The binding site on this bacterial DUF86 domain-containing protein posed a mixed chemical problem: nonpolar side chains that favor burial lay beside charged groups that need water or a polar partner. A 92-residue minibinder faced this surface with two helices.

Target sequence: MSNRNDKLLLEDILEASSKILDYTVNMNLDSFFNDEKTKDAVARNFEIIGEASNRISESVKKKNQDIDWIRLRGFRNRIVHDYFGVDFTIVWSIIENNLEELNDKVKQILSNFK

Starting binder sequence: GREALEALQAEYKEVKAPNLATQGVLKGRIFELRMKIEASAGKDDELTAALKKELKETAKLLVPYLDIMDRYKDGIEMLQKEVAEEEAAANQ

Predicted structure:
């Protein structure tokens, strides 16, 4: 059984991932690398996703195993000293390949949440 | 308990070296590609595009190796905390 704290944490994940998608919607890797404010905002929202995912109850995680909860917790570990663009290349790969699917799955969980 | 922690730590020891070696190769290649892209940009569009494609593919390969290490780190940290609490309670 899910509780209201889990719902708030899922809403935090949805909000943070939506912000990242919105901030980067018209970007490519080059424009992302050259936009320090967007990089900082993205890094902050990755941290929020990771921390919220760490706090989600096991009940919710077991009911929604199509989400890789360990990967989401790992988002808080992607914020390191960027060494010649290596870390933000990794961050961009996650945005480009994984983030929209996550956002859609969290929307689905929240739409069914009681 | 301590048995679960020790088992996970032993598994981590076996996984860590080859995982970090692969990460190092992939991170090193990302670094090299970034330098090559910077050198070719505005000079050779076809080469720059090919390098950017490889950069994207290399970063995509790296992500699962990072995830595996996070999984071990978080699991070990959780078990270490649980064992410490159990042993503190037992020593009272």
């Amino acid at each position: 059984m899910s509780n209201r704290n889990d719902k708030l944490l899922l809403e935090d994940i949805l909000e943070a991932s939506s912000k990242i998608l919105d901030y980067t919607v018209n970007m490519n890797l080059d424009s992302f690398f050259n936009d320090e404010k967007t990089k900082d905002a993205v890094a902050r929202n990755f941290e929020i996703i990771g921390e919220a995912s760490n706090r989600i109850s096991e009940s919710v995680k077991k009911k929604n195993q199509d989400i890789d909860w360990i990967r989401l917790r790992g988002f808080r570990n992607r914020i390191v000293h960027d060494y010649f663009g290596v870390d933000f290349t990794i961050v961009w790969s996650i945005i480009e390949n994984n983030l929209e699917e996550l956002n859609d799955k969290v929307k689905q969980i929240l739409s069914n949440f009681k | 308990g301590r048995e679960a922690l020790e088992a996970l730590q032993a598994e981590y020891k076996e996984v860590k070296a080859p995982n970090l070696a692969t990460q190092g190769v992939l991170k090193g290649r990302i670094f090299e590609l970034r330098m090559k892209i910077e050198a070719s940009a505005g000079k050779d569009d076809e080469l720059t595009a090919a390098l950017k494609k490889e950069l994207k593919e290399t970063a995509k390969l790296l992500v699962p190796y990072l995830d595996i290490m996070d999984r071990y780190k978080d699991g070990i940290e959780m078990l270490q905390k649980e064992v410490a609490e159990e042993e503190a309670a037992a020593n009272q």

All structures and binding effects were predicted by computation, and none was measured. Each mutant was compared with the parent sequence, meaning the best design up to that point.

## Mutant 1

The predicted effect of L66E with R71Y was much weaker binding. In the parent sequence, Leu66 lay against target Arg78 and Ile90, while binder Arg71 paired with target Asp68 and touched Ile70. The mutant could not be placed reliably, but a partly buried carboxylate and a lost salt bridge were both plausible costs.

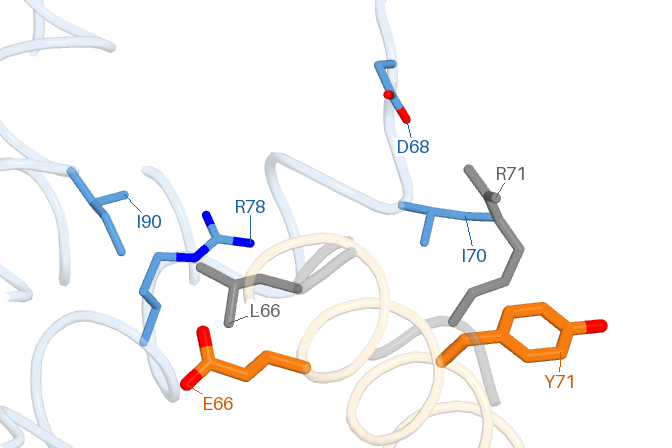
L66E and R71Y (old side chains gray, new orange) with target Asp68, Ile70, Arg78 and Ile90 (blue). Each close-up shows one of several predicted models, with close polar atoms joined by dashes; the text counts only contacts that most of the models share.

## Mutant 2

The modeled complex suggested that D67A loosened binding. Binder Asp67 had formed salt bridges with target Arg71 and Arg78. Alanine can pair with neither, which probably explained the loss, although the mutant's own contacts were uncertain.

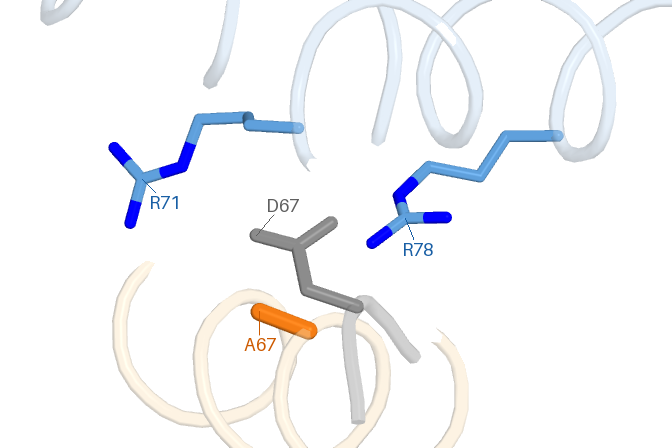
D67A beside target Arg71 and Arg78.

## Mutant 3

The E38I, K52Y, D67W variant was predicted to be a weaker binder. Binder Glu38 had no lasting target contact, whereas Lys52 had paired with target Asp30, and binder Asp67 with the two arginines. No dependable pose emerged. Removing the acid at 67 may have sufficed, given the alanine result.

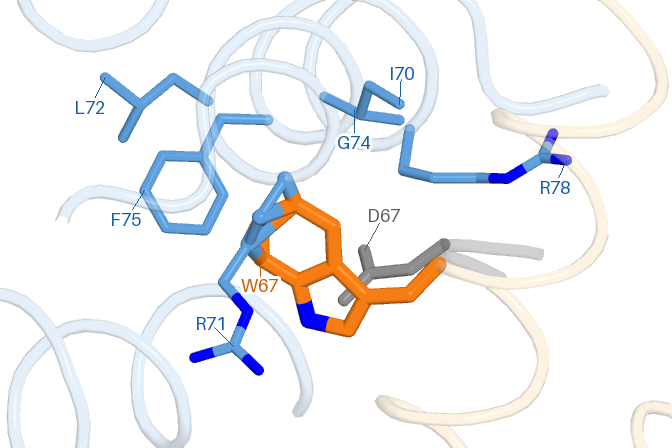
D67W among target Ile70, Arg71, Phe75 and Arg78.

## Mutant 4

The expected effect of I30M, L62I and L66W was weaker binding. Binder Ile30 had covered target Val86 and Thr89, and both leucines had met target Ile90. All three replacements stayed hydrophobic, suggesting a problem of shape or bulk, but there was no reliable structure to locate it.

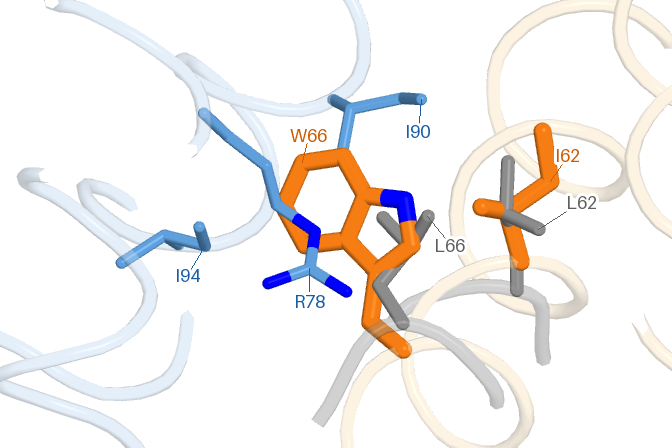
L66W and L62I near target Arg78, Ile90 and Ile94.

## Mutant 5

The predictions suggested that K27L with R34K loosened binding. Binder Lys27 had rested on target Val86, and binder Arg34 on target Phe33, a reminder that long charged side chains also provide packing surface. The mutant's geometry was unresolved, and the old contacts did not explain the decline.

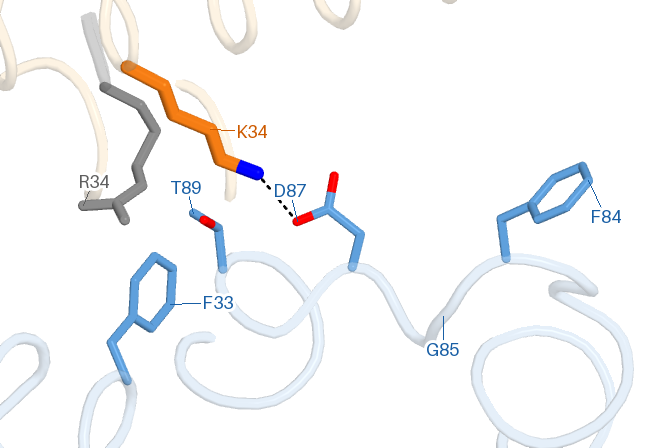
R34K near target Phe33, Phe84 and Gly85.

## Mutant 6

The E32I variant was predicted to bind about as well as the parent sequence. Neither glutamate nor isoleucine at binder position 32 engaged the target consistently, which fitted the neutral result. The mutation was not retained.

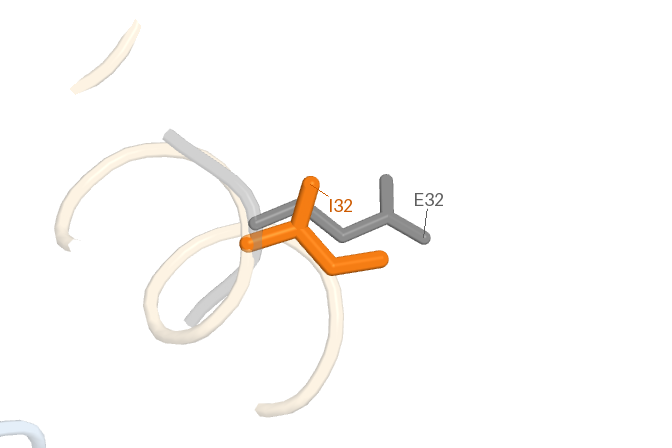
E32I, with no target residue close enough to draw.

## Mutant 7

With I30L and D70Y, binding was predicted to weaken. Binder Asp70 had hydrogen-bonded to target Asn77 and paired with Arg78, and tyrosine lacks the charge for that pairing. Leucine may also have fitted target Val86 and Thr89 differently from isoleucine. The new contacts could not be established.

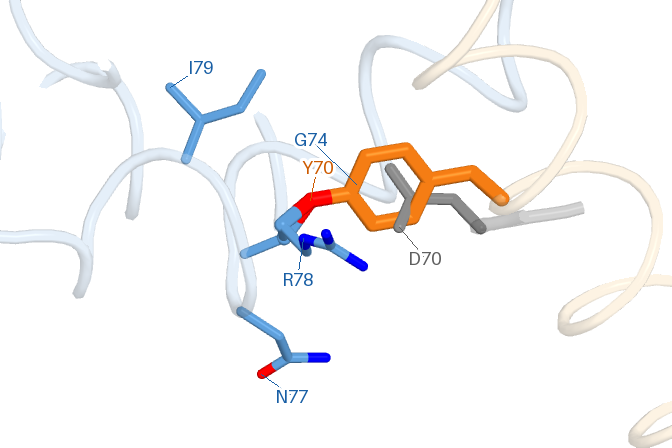
D70Y beside target Gly74, Asn77 and Arg78.

## Mutant 8

The modeled complex indicated that F31D, L62N and R71T together greatly loosened binding, leaving no credible pose. Binder Phe31 had contacted target Tyr83 and Phe84, and binder Leu62 had met target Ile90. Both positions became polar, while threonine could not preserve the salt bridge to target Asp68. Any of these changes could have contributed.

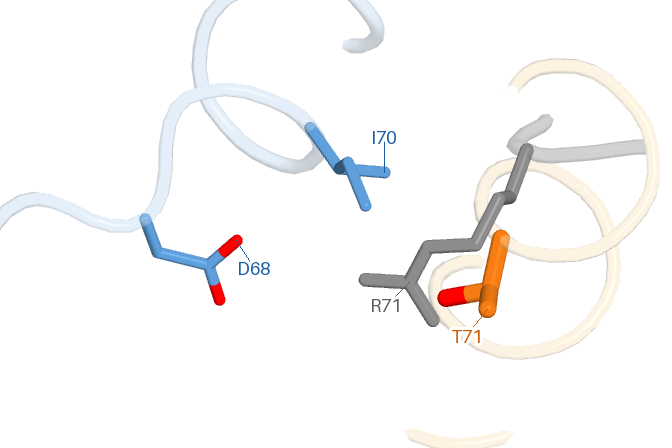
R71T beside target Asp68 and Ile70.

## Mutant 9

The A59Q variant was computed to be a far weaker binder. The methyl group of binder Ala59 had sat directly against target Thr89. Although the mutant could not be positioned with confidence, so large a loss from one mutation suggested too little room for glutamine.

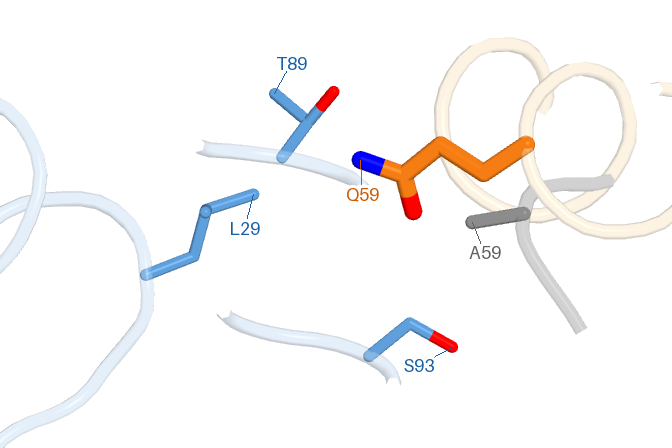
A59Q near target Leu29, Thr89 and Ser93.

## Mutant 10

The predicted effect of K60G, R71Y and A90D was weaker binding. Binder Lys60 had touched target Asn97, binder Arg71 had paired with target Asp68, and binder Ala90 had no persistent partner. With no trustworthy pose, the lost charge pair and glycine's tendency to destabilize helices remained possible explanations.

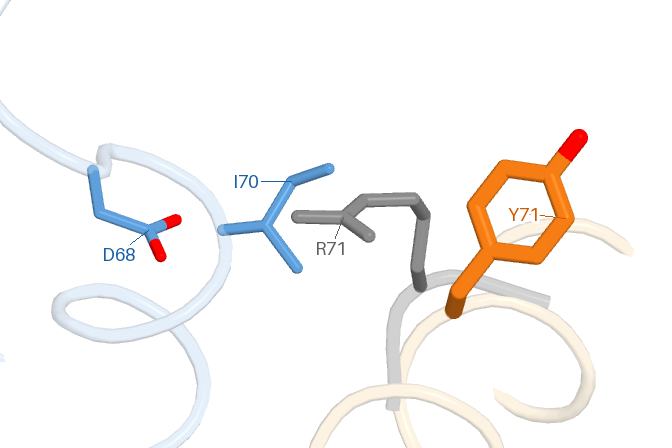
R71Y near target Asp68 and Ile70.

## Mutant 11

The predictions suggested that K56H with A59L sharply loosened binding, and gave no settled arrangement. Histidine, shorter and mostly neutral, would poorly replace the salt bridge from binder Lys56 to target Glu96. Leucine may have crowded target Thr89, as proposed for glutamine.

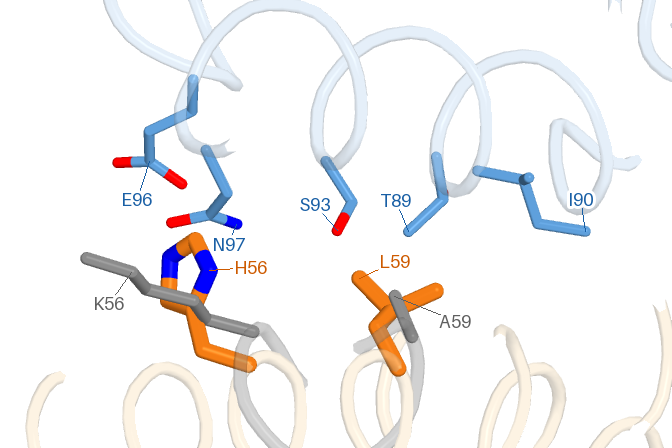
A59L and K56H with target Thr89, Ser93 and Glu96.

## Mutant 12

The D74Y variant was predicted to be a stronger binder. Binder Asp74 had formed a salt bridge with target Arg73. Tyrosine gave up that pairing but still lay against the arginine, and added packing with target Ile70 and a hydrogen bond to target Glu58. Its ring and hydroxyl apparently served this mixed patch better than a short acid did. D74Y entered the parent sequence.

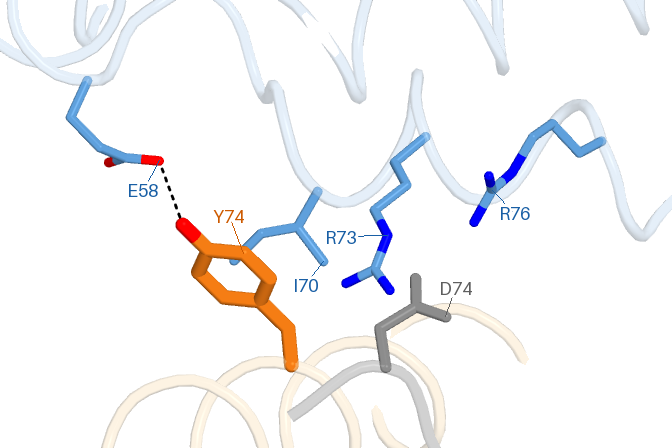
D74Y among target Glu58, Ile70 and Arg73.

## Mutant 13

The computed effect of D67S was weaker binding. Binder Asp67 had bridged target Arg71 and Arg78 while lying near the like charge of target Asp68. Serine only grazed the first arginine. Any relief from repulsion was apparently outweighed by losing both salt bridges.

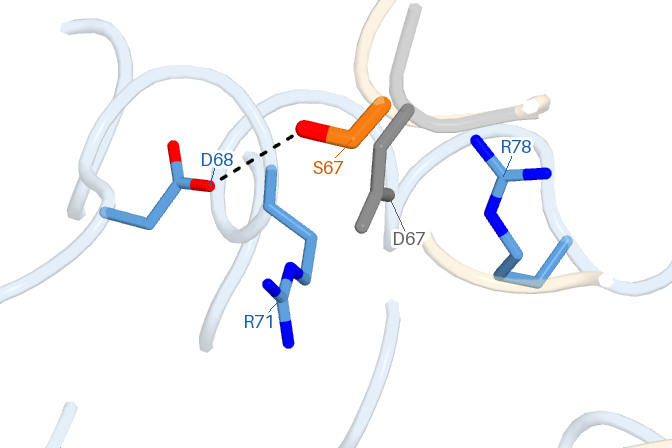
D67S with target Asp68, Arg71 and Arg78.

## Mutant 14

The modeled complex suggested that Y74E loosened binding. Glutamate restored a salt bridge to target Arg73 but lost tyrosine's packing and its hydrogen bond to target Glu58. Both acids had now ranked below tyrosine, implying that those contacts were worth more here than the charge pair.

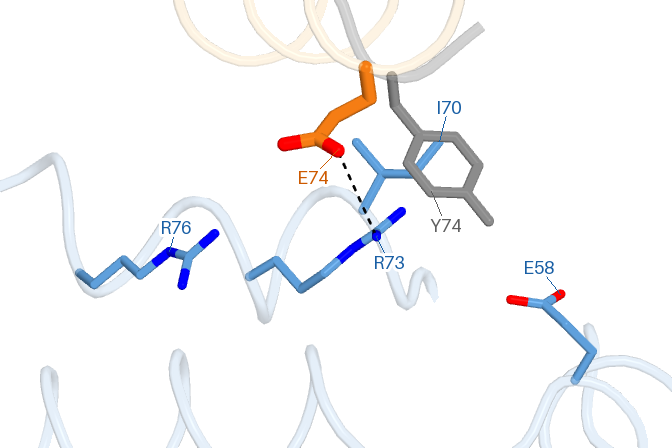
Y74E near target Glu58, Ile70 and Arg73.

## Mutant 15

The A59Y variant was predicted to bind far more weakly. No reliable complex was obtained, but an aromatic ring probably could not fit where binder Ala59 had met target Thr89. The side chain that helped at position 74 was thus unsuited to this setting.

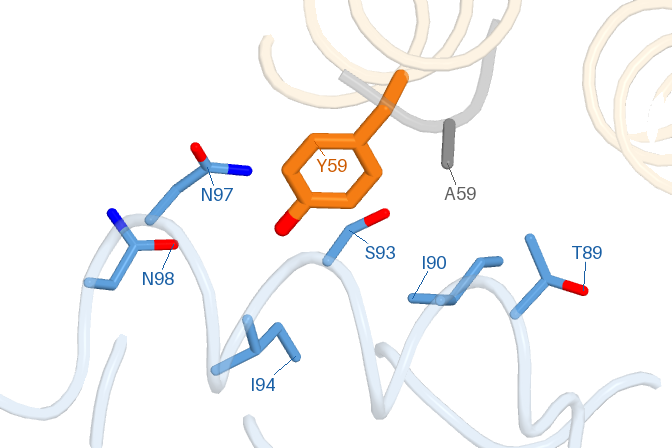
A59Y among target Thr89, Ile90, Ser93 and Ile94.

## Mutant 16

The expected effect of R34I with K52Y was stronger binding. Binder Ile34 kept the arginine's contact with target Phe33 and added Gly85 and Val86. Binder Tyr52 replaced the lysine's salt bridge to target Asp30 with a hydrogen bond, and packed against both Asp30 and Leu29. Broader packing plausibly accounted for the gain, although neither mutation was tested alone. Both were carried forward, suggesting that K52Y had been held back by its companions in mutant 3.

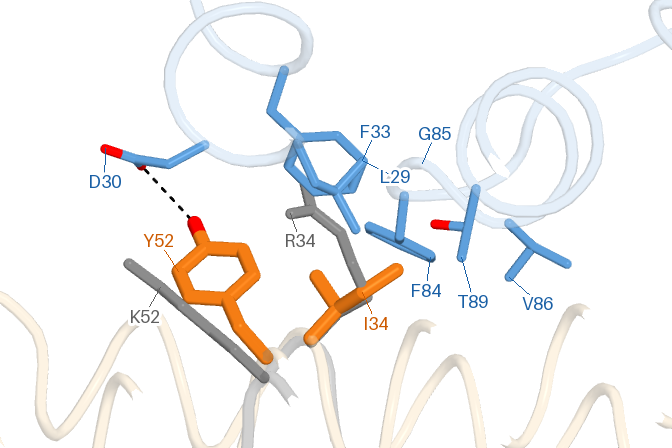
R34I and K52Y with target Leu29, Asp30, Phe33, Gly85 and Val86.

## Mutant 17

The modeled complex indicated that I34M, D70E and E77F together loosened binding. Binder Met34 retained only target Phe33. Binder Glu70 lost the aspartate's salt bridge to target Arg78 and merely brushed Ile70 and Gly74. Binder Glu77 had paired with target Arg73, whereas phenylalanine found no stable partner. Contacts thinned at all three positions, so no single cause could be assigned.

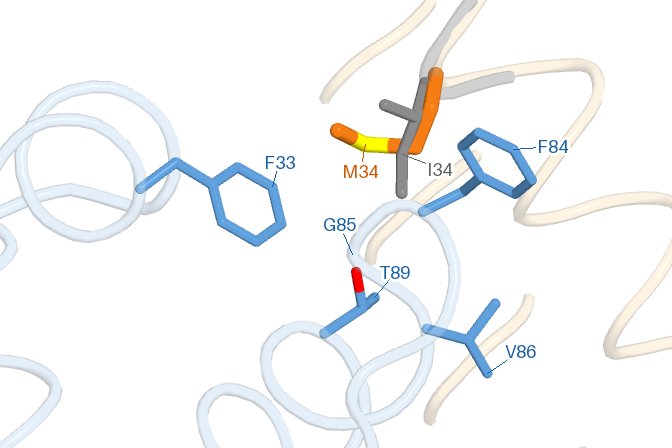
I34M near target Phe33, Gly85 and Val86.

## Mutant 18

The A59F, Y74A, M78K variant was computed to be a much weaker binder, with an undetermined pose. It again put bulk against target Thr89, and removed the tyrosine that had engaged target Glu58, Ile70 and Arg73. Binder Met78 had only skimmed target Glu58, so the first two mutations seemed the likelier causes.

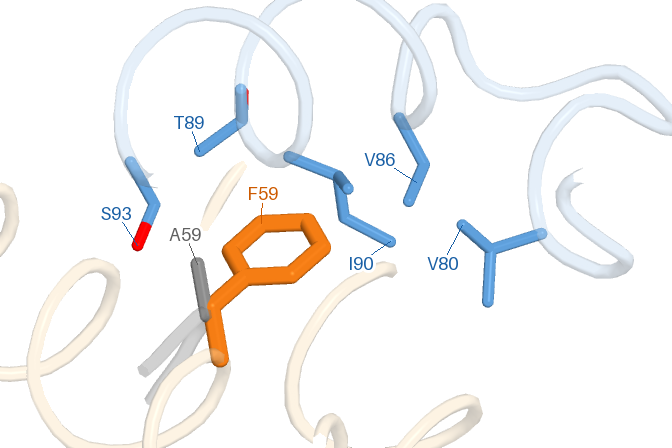
A59F among target Val86, Thr89, Ile90 and Ser93.

## Mutant 19

The predicted effect of I30V, F31V and D67E was stronger binding. Binder Val30 kept the contacts with target Val86 and Thr89. Binder Val31 met target Tyr83 and Phe84, where phenylalanine in the parent sequence had met only Phe84. Binder Glu67 kept the salt bridge to target Arg71 and was no longer close to Asp68, but both it and binder Leu66 lost contact with target Arg78. Reduced repulsion or a better fit at 31 may have helped, though these mixed changes did not clearly explain the gain. All three mutations were retained.

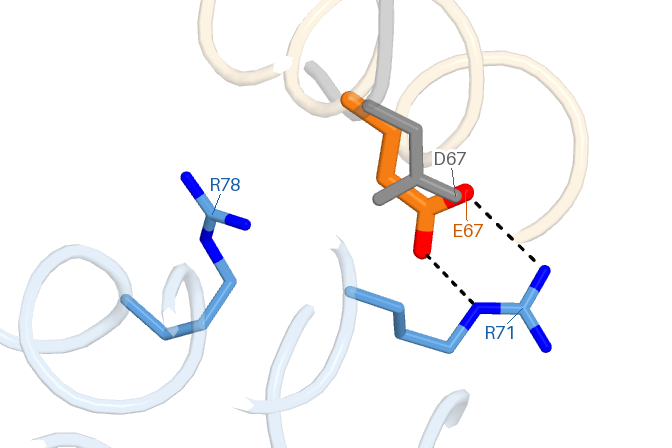
D67E beside target Arg71 and Arg78.

## The final design and the target's preferences

Mutant 19 was the best design overall and was predicted to bind far better than the start. It carried I30V, F31V, R34I, K52Y, D67E and D74Y.

Final binder sequence: GREALEALQAEYKEVKAPNLATQGVLKGRVVELIMKIEASAGKDDELTAALYKELKETAKLLVPYLEIMDRYKYGIEMLQKEVAEEEAAANQ

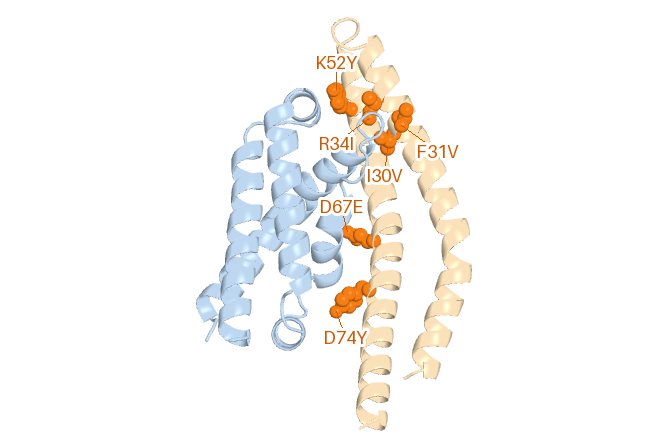
The final complex, with the target pale blue, the binder pale orange and side chains that differ from the start as orange spheres.

On the binder's first helix, the predictions favored compact, branched hydrophobic residues at 30, 31 and 34, covering target Phe33, Tyr83 through Val86, and Thr89. On the second, they favored alanine at 59, flanked by leucines at 55, 62 and 66, although the leucines were never varied singly. Tyrosines at 52 and 74 suited places where a target carboxylate adjoined nonpolar surface, with the clearest evidence at 74.

The favored design also matched the target's charges. Binder acids at 67, 70 and 77 paired with target Arg71, Arg78 and Arg73, respectively, and binder Lys56 and Arg71 with target Glu96 and Asp68. The predictions argued most clearly against enlarging binder position 59, removing the acid at 67 or replacing Tyr74 with an acid. Combined mutants also cautioned against polar residues at 31, 62 and 66, and against giving up binder Asp70 or Arg71.